Q: How can an antibody hold a surface that mixes exposed backbone, aromatic rings and acidic side chains? That is the problem posed by a zinc-finger domain-containing protein from Alphaproteobacteria.

The target: MAGHPIPHFSNDAGHSTITVGVKEFMCVGANPPHDHPHVYLDMGDEPEIVCGYCSTLYRYDAALRADETRPEGCLFAAAA

The starting antibody Fv: VH: EVKLEESGGGLVQPGGSMKLSCAASGFPHNSYMIDWVRQSPEKGLEWVAEIIKRKKGDAIHYAESVKGRFTVSRDDSKSSVYLQMNSLRAEDTGIYYCSGEDGWYWGQGTLVTVSA VL: QVVLTQSPGIMSASPGEKVTITCSASSSVYLMYWFQQKPGTSPKLWIYSASILVSGVPARFRGSGSGTSYSLTISRMEAEDAATYYCQQDDYDSATFGGGTKLEIK

Predicted complex (target, then binder):
Amino acid sequence: MAGHPIPHFSNDAGHSTITVGVKEFMCVGANPPHDHPHVYLDMGDEPEIVCGYCSTLYRYDAALRADETRPEGCLFAAAA
Amino acid sequence: EVKLEESGGGLVQPGGSMKLSCAASGFPHNSYMIDWVRQSPEKGLEWVAEIIKRKKGDAIHYAESVKGRFTVSRDDSKSSVYLQMNSLRAEDTGIYYCSGEDGWYWGQGTLVTVSA
Amino acid sequence: QVVLTQSPGIMSASPGEKVTITCSASSSVYLMYWFQQKPGTSPKLWIYSASILVSGVPARFRGSGSGTSYSLTISRMEAEDAATYYCQQDDYDSATFGGGTKLEIK
């Protein structure tokens, strides 16, 4: 809600793995109507985390920007 | 399923103290974001504070109106988040909610009345 | 800090009328949310990311806007849409709500 704006990522295309440039983010699942409740994910010291709702595996790569994903296009739009 | 339930509200005099509890369970991960939000007829909804349970240490933020008077804490053994409110003022009167994960989850609220 | 100004503060609409509620921000916002609240109940997340309806929200609702100007629109008012609507934004060290818009059925 407040005090910690972080990227939101989605997996509308159904990728098994999404590589991201941050260790803290929100997963939103797929686009509506296949979204799930937004969930805060925190890798901590680990290089990866699995979303408990949609089972997407997120992996960290420090070479990526905070708004970048591999495959491309998994950044959920924060504003219109 | 995430479940949030507030408790601990009641009547208190100005300058007094009160501690609210938010019983929080059902998060799919060990980390979470929980916010305290209050509501009054005069101001509507007003954000109060946030705790982010992080593996590298909690992040806690406060609204300017409550800094120095309110403290957020948590106790994992009780699956609970707390709001300690000190030096209470009449303008702190309202229904206090705990809310989680981008406002996706809300408790039913607990009423705090600060009145002489 | 960002100030959100909702307009109008209160309005009435007949069934079938188009309703538009606005939310102006004092500076550009990162994420804009809308909440619906009926008397005696907790707020519900209604729209997130300015324009995405929460699952179960009727398709007659629409969110739009960017930068400092946002709106919630109901294409055809239904009696069940009578509620108070709040916009809410996130900032790095705070969040703010608009003052609310009370929408009544005529």

A: It needs both nonpolar packing and well-placed polar partners. All structures here are predicted, and each effect on binding is a computed judgment of the interface, not a measurement. Binder residues carry HC or LC, for heavy or light chain; unprefixed residues are the target's. Numbering is sequential along each chain.

Q: HC Arg54 forms a salt bridge with Glu24, and LC Asp90 rests against Met1. Does changing both to Gly make the binder less effective?

A: Yes, it is predicted to be less effective. Both glycines only graze the target. Losing the charge pair and packing probably outweighs new hydrogen bonds to Met1 elsewhere. The starting design remains the baseline.

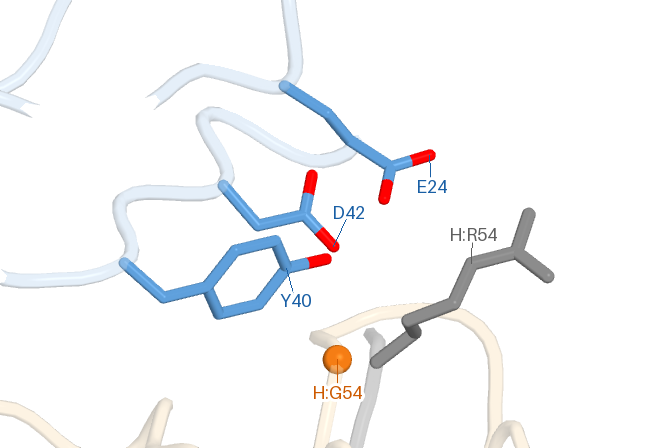
HC Arg54 to Gly near Glu24, Tyr40 and Asp42, with the old side chain gray, the new orange and target residues blue. Each close-up shows one of several predicted models, with close polar atoms joined by dashes; only those that persist from model to model count as bonds in the text.

Q: HC His29 touches Leu41, Cys51 and Gly52; HC Trp104, Pro37 and His38; LC Leu31, His8 and Ala78. Which way does binding move with HC His29 to Asn, HC Trp104 to Tyr and LC Leu31 to Arg?

A: Downward, in the prediction. All three add hydrogen bonds, but their packing against Cys51 and Ala78 goes. Polar groups must shed water to pair up, so the exchange may not pay.

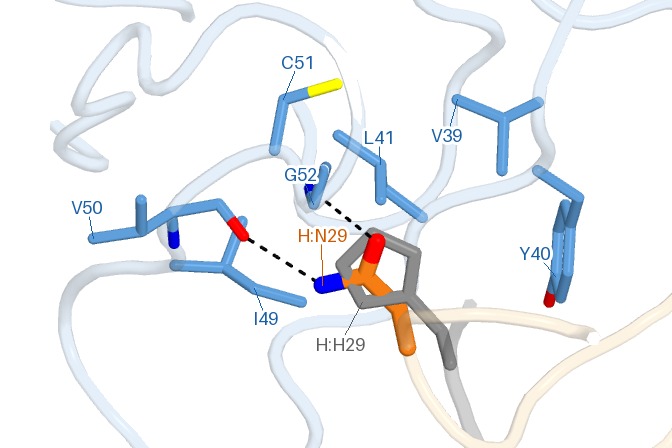
HC His29 to Asn beside Leu41, Val50, Cys51 and Gly52.

Q: HC Met33 lies against Ile6, Met26 and Tyr40. Is HC Met33 to Phe an improvement or a regression?

A: A predicted regression. The ring meets His4 and Tyr40, while HC Glu101 and HC Asp102 lose hydrogen bonds to Tyr40, His8 and His38. In this setting, a rigid ring may displace that network.

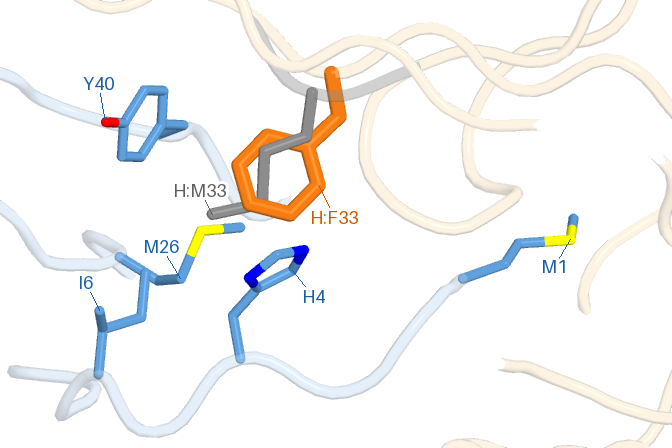
HC Met33 to Phe among His4, Ile6, Met26 and Tyr40.

Q: HC Tyr32 grazes Tyr40, HC Asp35 contacts Met1, and LC Ala95 contacts Ala2. Is binding gained or reduced with HC Tyr32 to Pro, HC Asp35 to Ser and LC Ala95 to Val?

A: Computed binding is reduced. None of the replacements makes firm contact, and HC His29 leaves Leu41 and Cys51. Proline may reshape that loop, though this step cannot single it out.

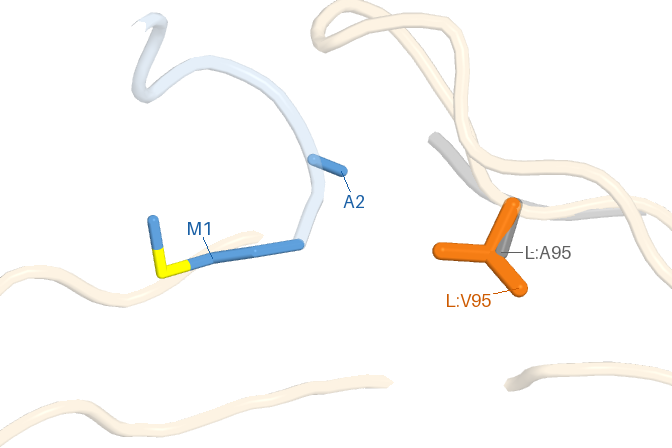
LC Ala95 to Val near Met1 and Ala2, with the old binder laid onto the new pose.

Q: HC Trp104 covers Pro37 and His38, and LC Tyr92 bonds backbone to backbone with His4. Would HC Trp104 to Phe with LC Tyr92 to Ser hurt the grip?

A: No, it is expected to improve it, and both edits enter the baseline. HC Phe104 keeps both partners, so a smaller ring seems sufficient. LC Ser92 only skims the target, while HC His61 reaches His4 and LC Tyr30 reaches Ala80. Neither edit can take the credit alone.

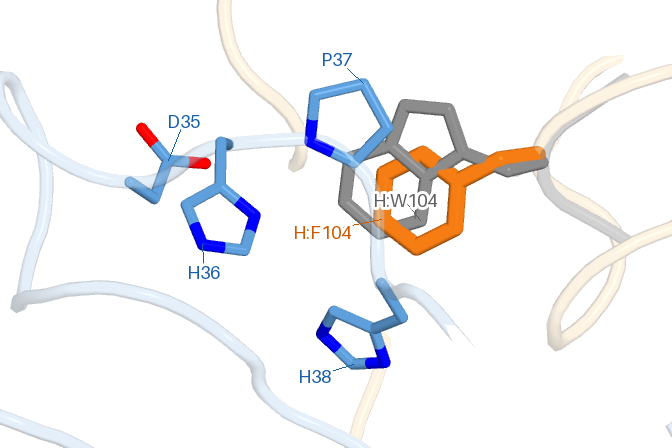
HC Trp104 to Phe beside Pro37 and His38.

Q: HC Asp35 touches Met1, and HC Asp102 hydrogen-bonds to His8 and His38. Do HC Asp35 to Met and HC Asp102 to Tyr make the binder less effective?

A: Yes, far less by prediction, and no reliable bound arrangement emerges. Larger, uncharged side chains could crowd Met1 and break the histidine bonds.

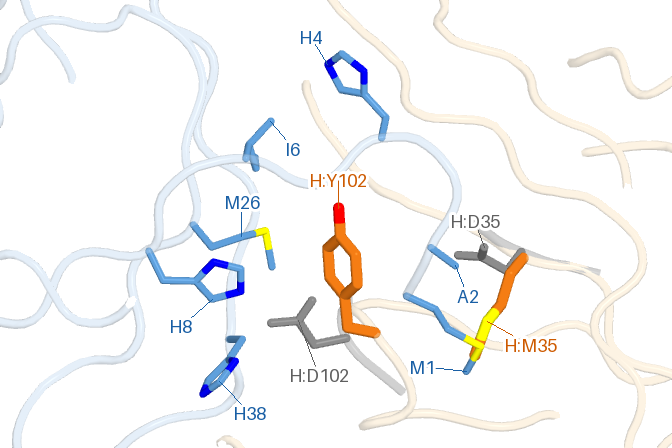
HC Asp102 to Tyr and HC Asp35 to Met near Met1, His8 and His38, with the variant laid onto the earlier pose.

Q: HC Gly103 brushes Met1. Where does binding go with HC Gly103 to Ser?

A: Upward, as modelled, so serine joins the baseline. It too only brushes Met1, so its own contacts don't explain the gain. It may restrain the loop; elsewhere, HC Trp47 now meets Met1 and HC Ser31 packs against Asp42.

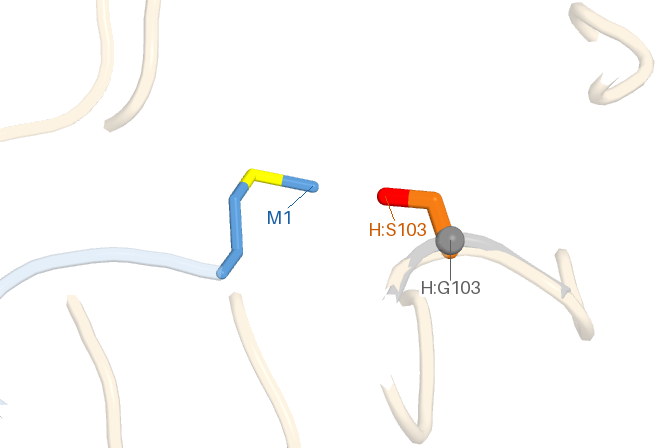
HC Gly103 to Ser near Met1.

Q: HC Arg54 pairs with Glu24 and touches Tyr40, while LC Gln88 skims Met1. Is HC Arg54 to Val with LC Gln88 to Arg an advance or a regression?

A: A large predicted regression, leaving the binder's placement uncertain. Valine cannot form the salt bridge, and arginine may bring unwelcome bulk and positive charge near the target's amino terminus.

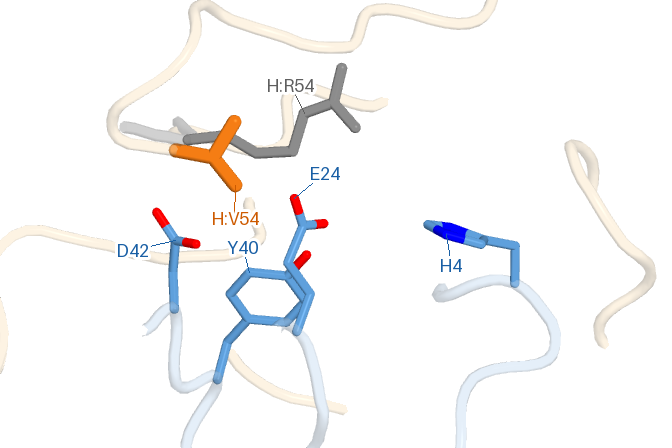
HC Arg54 to Val near Glu24 and Tyr40.

Q: HC Ser31 touches Tyr40 and bonds to Asp42; HC Phe104 covers Pro37 and His38; LC Ala95 meets Met1 and Ala2. Is binding gained or reduced with HC Ser31 to Asn, HC Phe104 to Val and LC Ala95 to Met?

A: Sharply reduced, in the prediction. HC Asn31 bonds to the Tyr40 backbone instead, HC Val104 loses Pro37, and LC Met95 finds no stable partner. HC Asp35, HC Val37 and HC Trp47 all release Met1, suggesting that its pocket is disrupted.

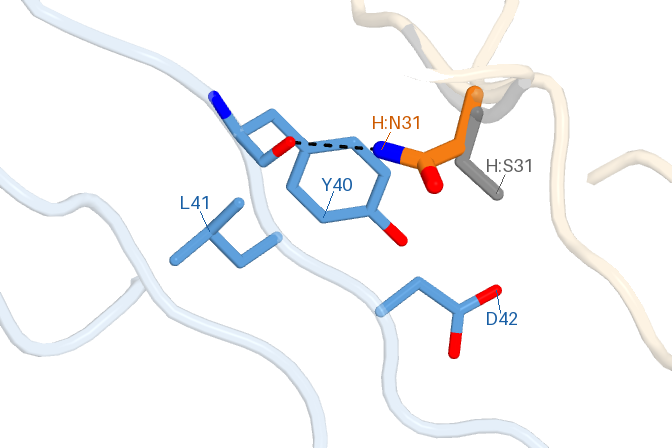
HC Ser31 to Asn beside Tyr40, Leu41 and Asp42.

Q: HC Met33 contacts Ile6, Met26 and Tyr40; HC Tyr105, Pro37 and Tyr53; LC Tyr30, Ala77 and Ala78. Would HC Met33 to Phe, HC Tyr105 to Asp and LC Tyr30 to Phe weaken the grip?

A: No, the modelled grip improves, and all three enter the baseline. LC Phe30 spans both target ends, Gly3 through Pro5 and Ala77 through Ala80. HC Phe33 meets His4 and Tyr40, and HC Asp105 has no lasting contact. Bridging the ends may help. Since HC Phe33 alone fares worse in the starting design, either its surroundings matter or the other edits offset it.

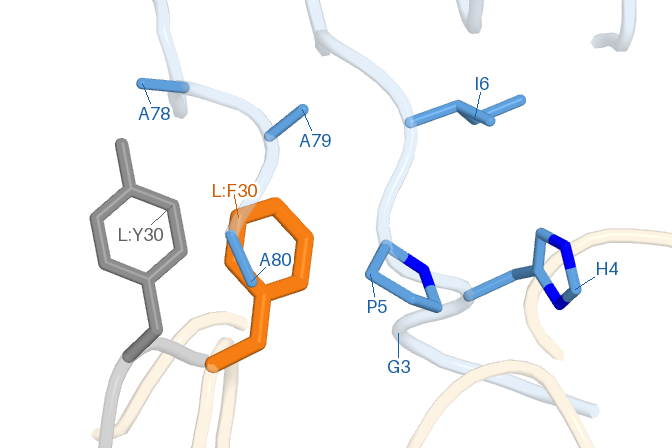
LC Tyr30 to Phe among Gly3, His4, Pro5 and Ala78 through Ala80.

Q: LC Leu31 now sits against Gly3, His8 and Ala77. Does LC Leu31 to Phe render the binder less effective?

A: Yes, predicted binding falls. The ring makes only glancing contact with His8 and Ala78. Branched leucine probably fits this space better than a broad, flat ring.

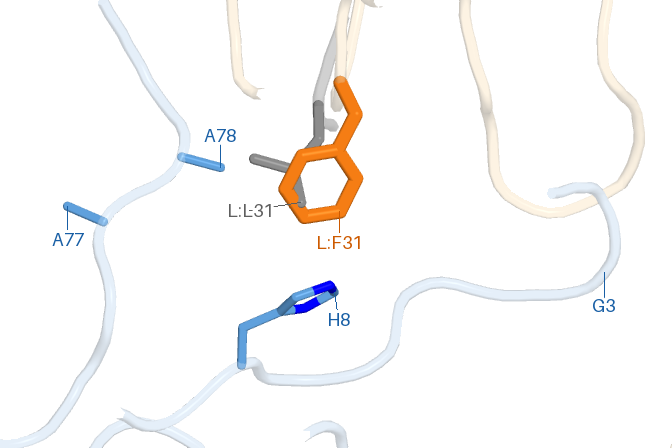
LC Leu31 to Phe near Gly3, His8, Ala77 and Ala78.

Q: Framework residue LC Tyr48 leans on His38 and Phe76. Which direction does binding take with LC Tyr48 to Glu?

A: It is predicted to stay about flat, and the baseline keeps tyrosine. Glutamate retains Phe76 but loses His38 and approaches the like-charged Asp35. New bonds from HC Ser103 and LC Ser55 to the target's backbone may compensate.

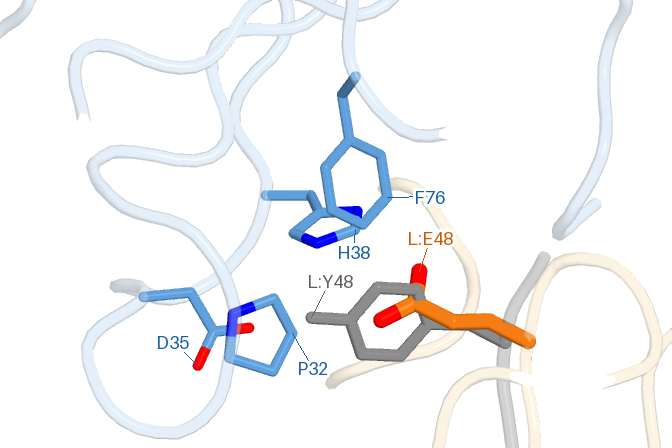
LC Tyr48 to Glu near Asp35, His38 and Phe76.

Q: HC Ser99 lies just within reach of Met1. Is HC Ser99 to His an improvement or a regression?

A: A large computed regression, with no dependable complex to inspect. An imidazole ring may be too big for the space beside Met1.

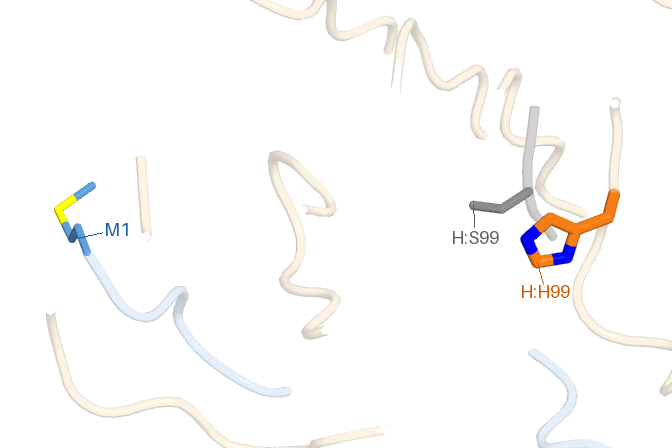
HC Ser99 to His near Met1.

Q: LC Asp90 hydrogen-bonds to His4 and the Met1 backbone. Is binding gained or reduced with LC Asp90 to Glu?

A: Reduced, as modelled. Glutamate still touches Met1 but makes neither bond. The charge is unchanged, so the extra methylene probably misplaces the carboxylate.

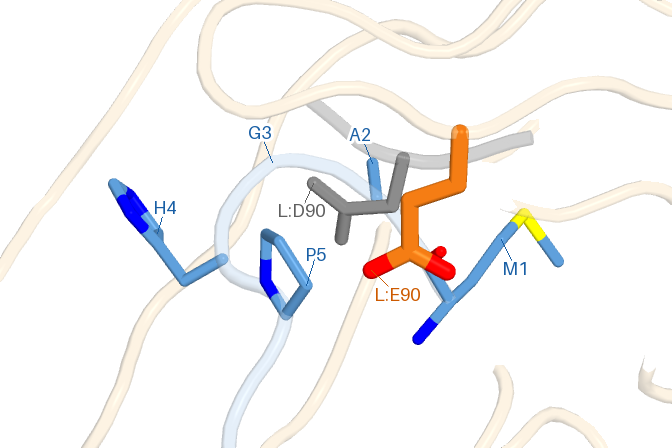
LC Asp90 to Glu beside Met1 through Pro5.

Q: With HC Ser99 skimming Met1 and LC Asp90 bonded to Met1 and His4, would HC Ser99 to Asp plus LC Asp90 to Asn hurt the grip?

A: Yes, it is expected to weaken greatly, and the bound geometry is unresolved. Relocating a negative charge around Met1 may bury it without a partner, but either edit could be responsible.

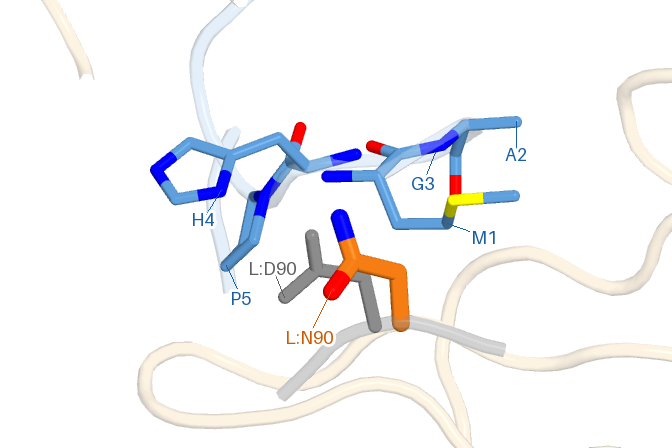
LC Asp90 to Asn near Met1 and His4, with the variant laid onto the earlier pose.

Q: HC Arg54 pairs with Glu24, and LC Leu31 touches Gly3, His8 and Ala77. Do HC Arg54 to Lys and LC Leu31 to Phe make the binder less effective?

A: Yes, according to the prediction. Lysine preserves the salt bridge, LC Phe31 settles on Gly3 and Pro5, and HC Ser31 loses Asp42. Phenylalanine is unfavorable here on its own, so lysine need not be at fault.

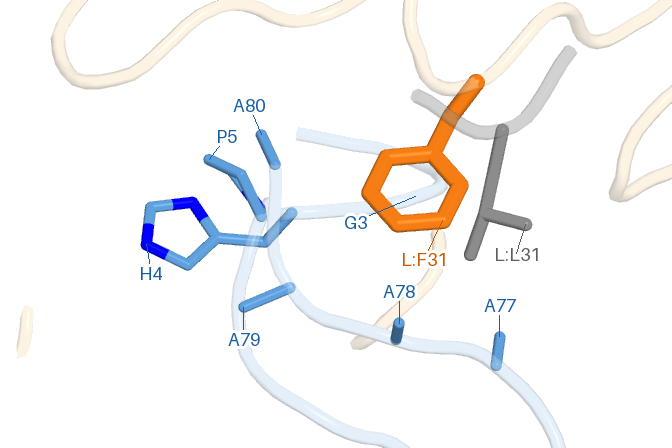
LC Leu31 to Phe near Gly3, Pro5 and Ala77.

Q: Which design comes out best overall?

A: The one carrying HC Met33 to Phe, HC Gly103 to Ser, HC Trp104 to Phe, HC Tyr105 to Asp, LC Tyr30 to Phe and LC Tyr92 to Ser. Its interface is confidently modelled, and its predicted binding is far better than the starting design's.

Its sequence: VH: EVKLEESGGGLVQPGGSMKLSCAASGFPHNSYFIDWVRQSPEKGLEWVAEIIKRKKGDAIHYAESVKGRFTVSRDDSKSSVYLQMNSLRAEDTGIYYCSGEDSFDWGQGTLVTVSA VL: QVVLTQSPGIMSASPGEKVTITCSASSSVFLMYWFQQKPGTSPKLWIYSASILVSGVPARFRGSGSGTSYSLTISRMEAEDAATYYCQQDDSDSATFGGGTKLEIK

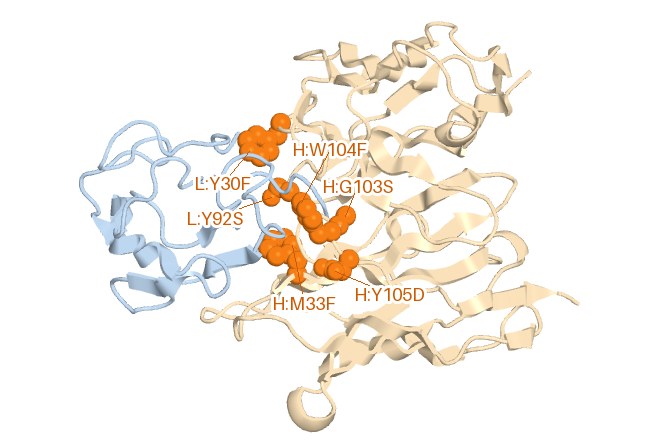
The whole final complex, with the target pale blue, the binder pale orange and side chains that differ from the start as orange spheres.

Q: What does this target want from a binder?

A: The predictions favor a close-fitting pocket for Met1, lined by HC Val37, HC Trp47, HC Trp106 and LC Phe97, with HC Asp35, HC Glu50 and LC Asp90 bonding to its backbone. Nearby, they favor serine at HC 99 and HC 103.

Beyond the pocket, the preferred design offers HC Asp102 to His8 and His38, a positive charge at HC 54 to Glu24, and HC His29 to Leu41 and Cys51. Phenylalanine at HC 104 covers Pro37 and His38, while phenylalanine at LC 30 and leucine at LC 31 span the target's ends. Most of these latter preferences come from combined edits, so they are less certain.

The predictions argue against bulky replacements around Met1, a longer acid at LC 90, phenylalanine at LC 31, and combinations that strip Glu24 or the histidines of their polar partners.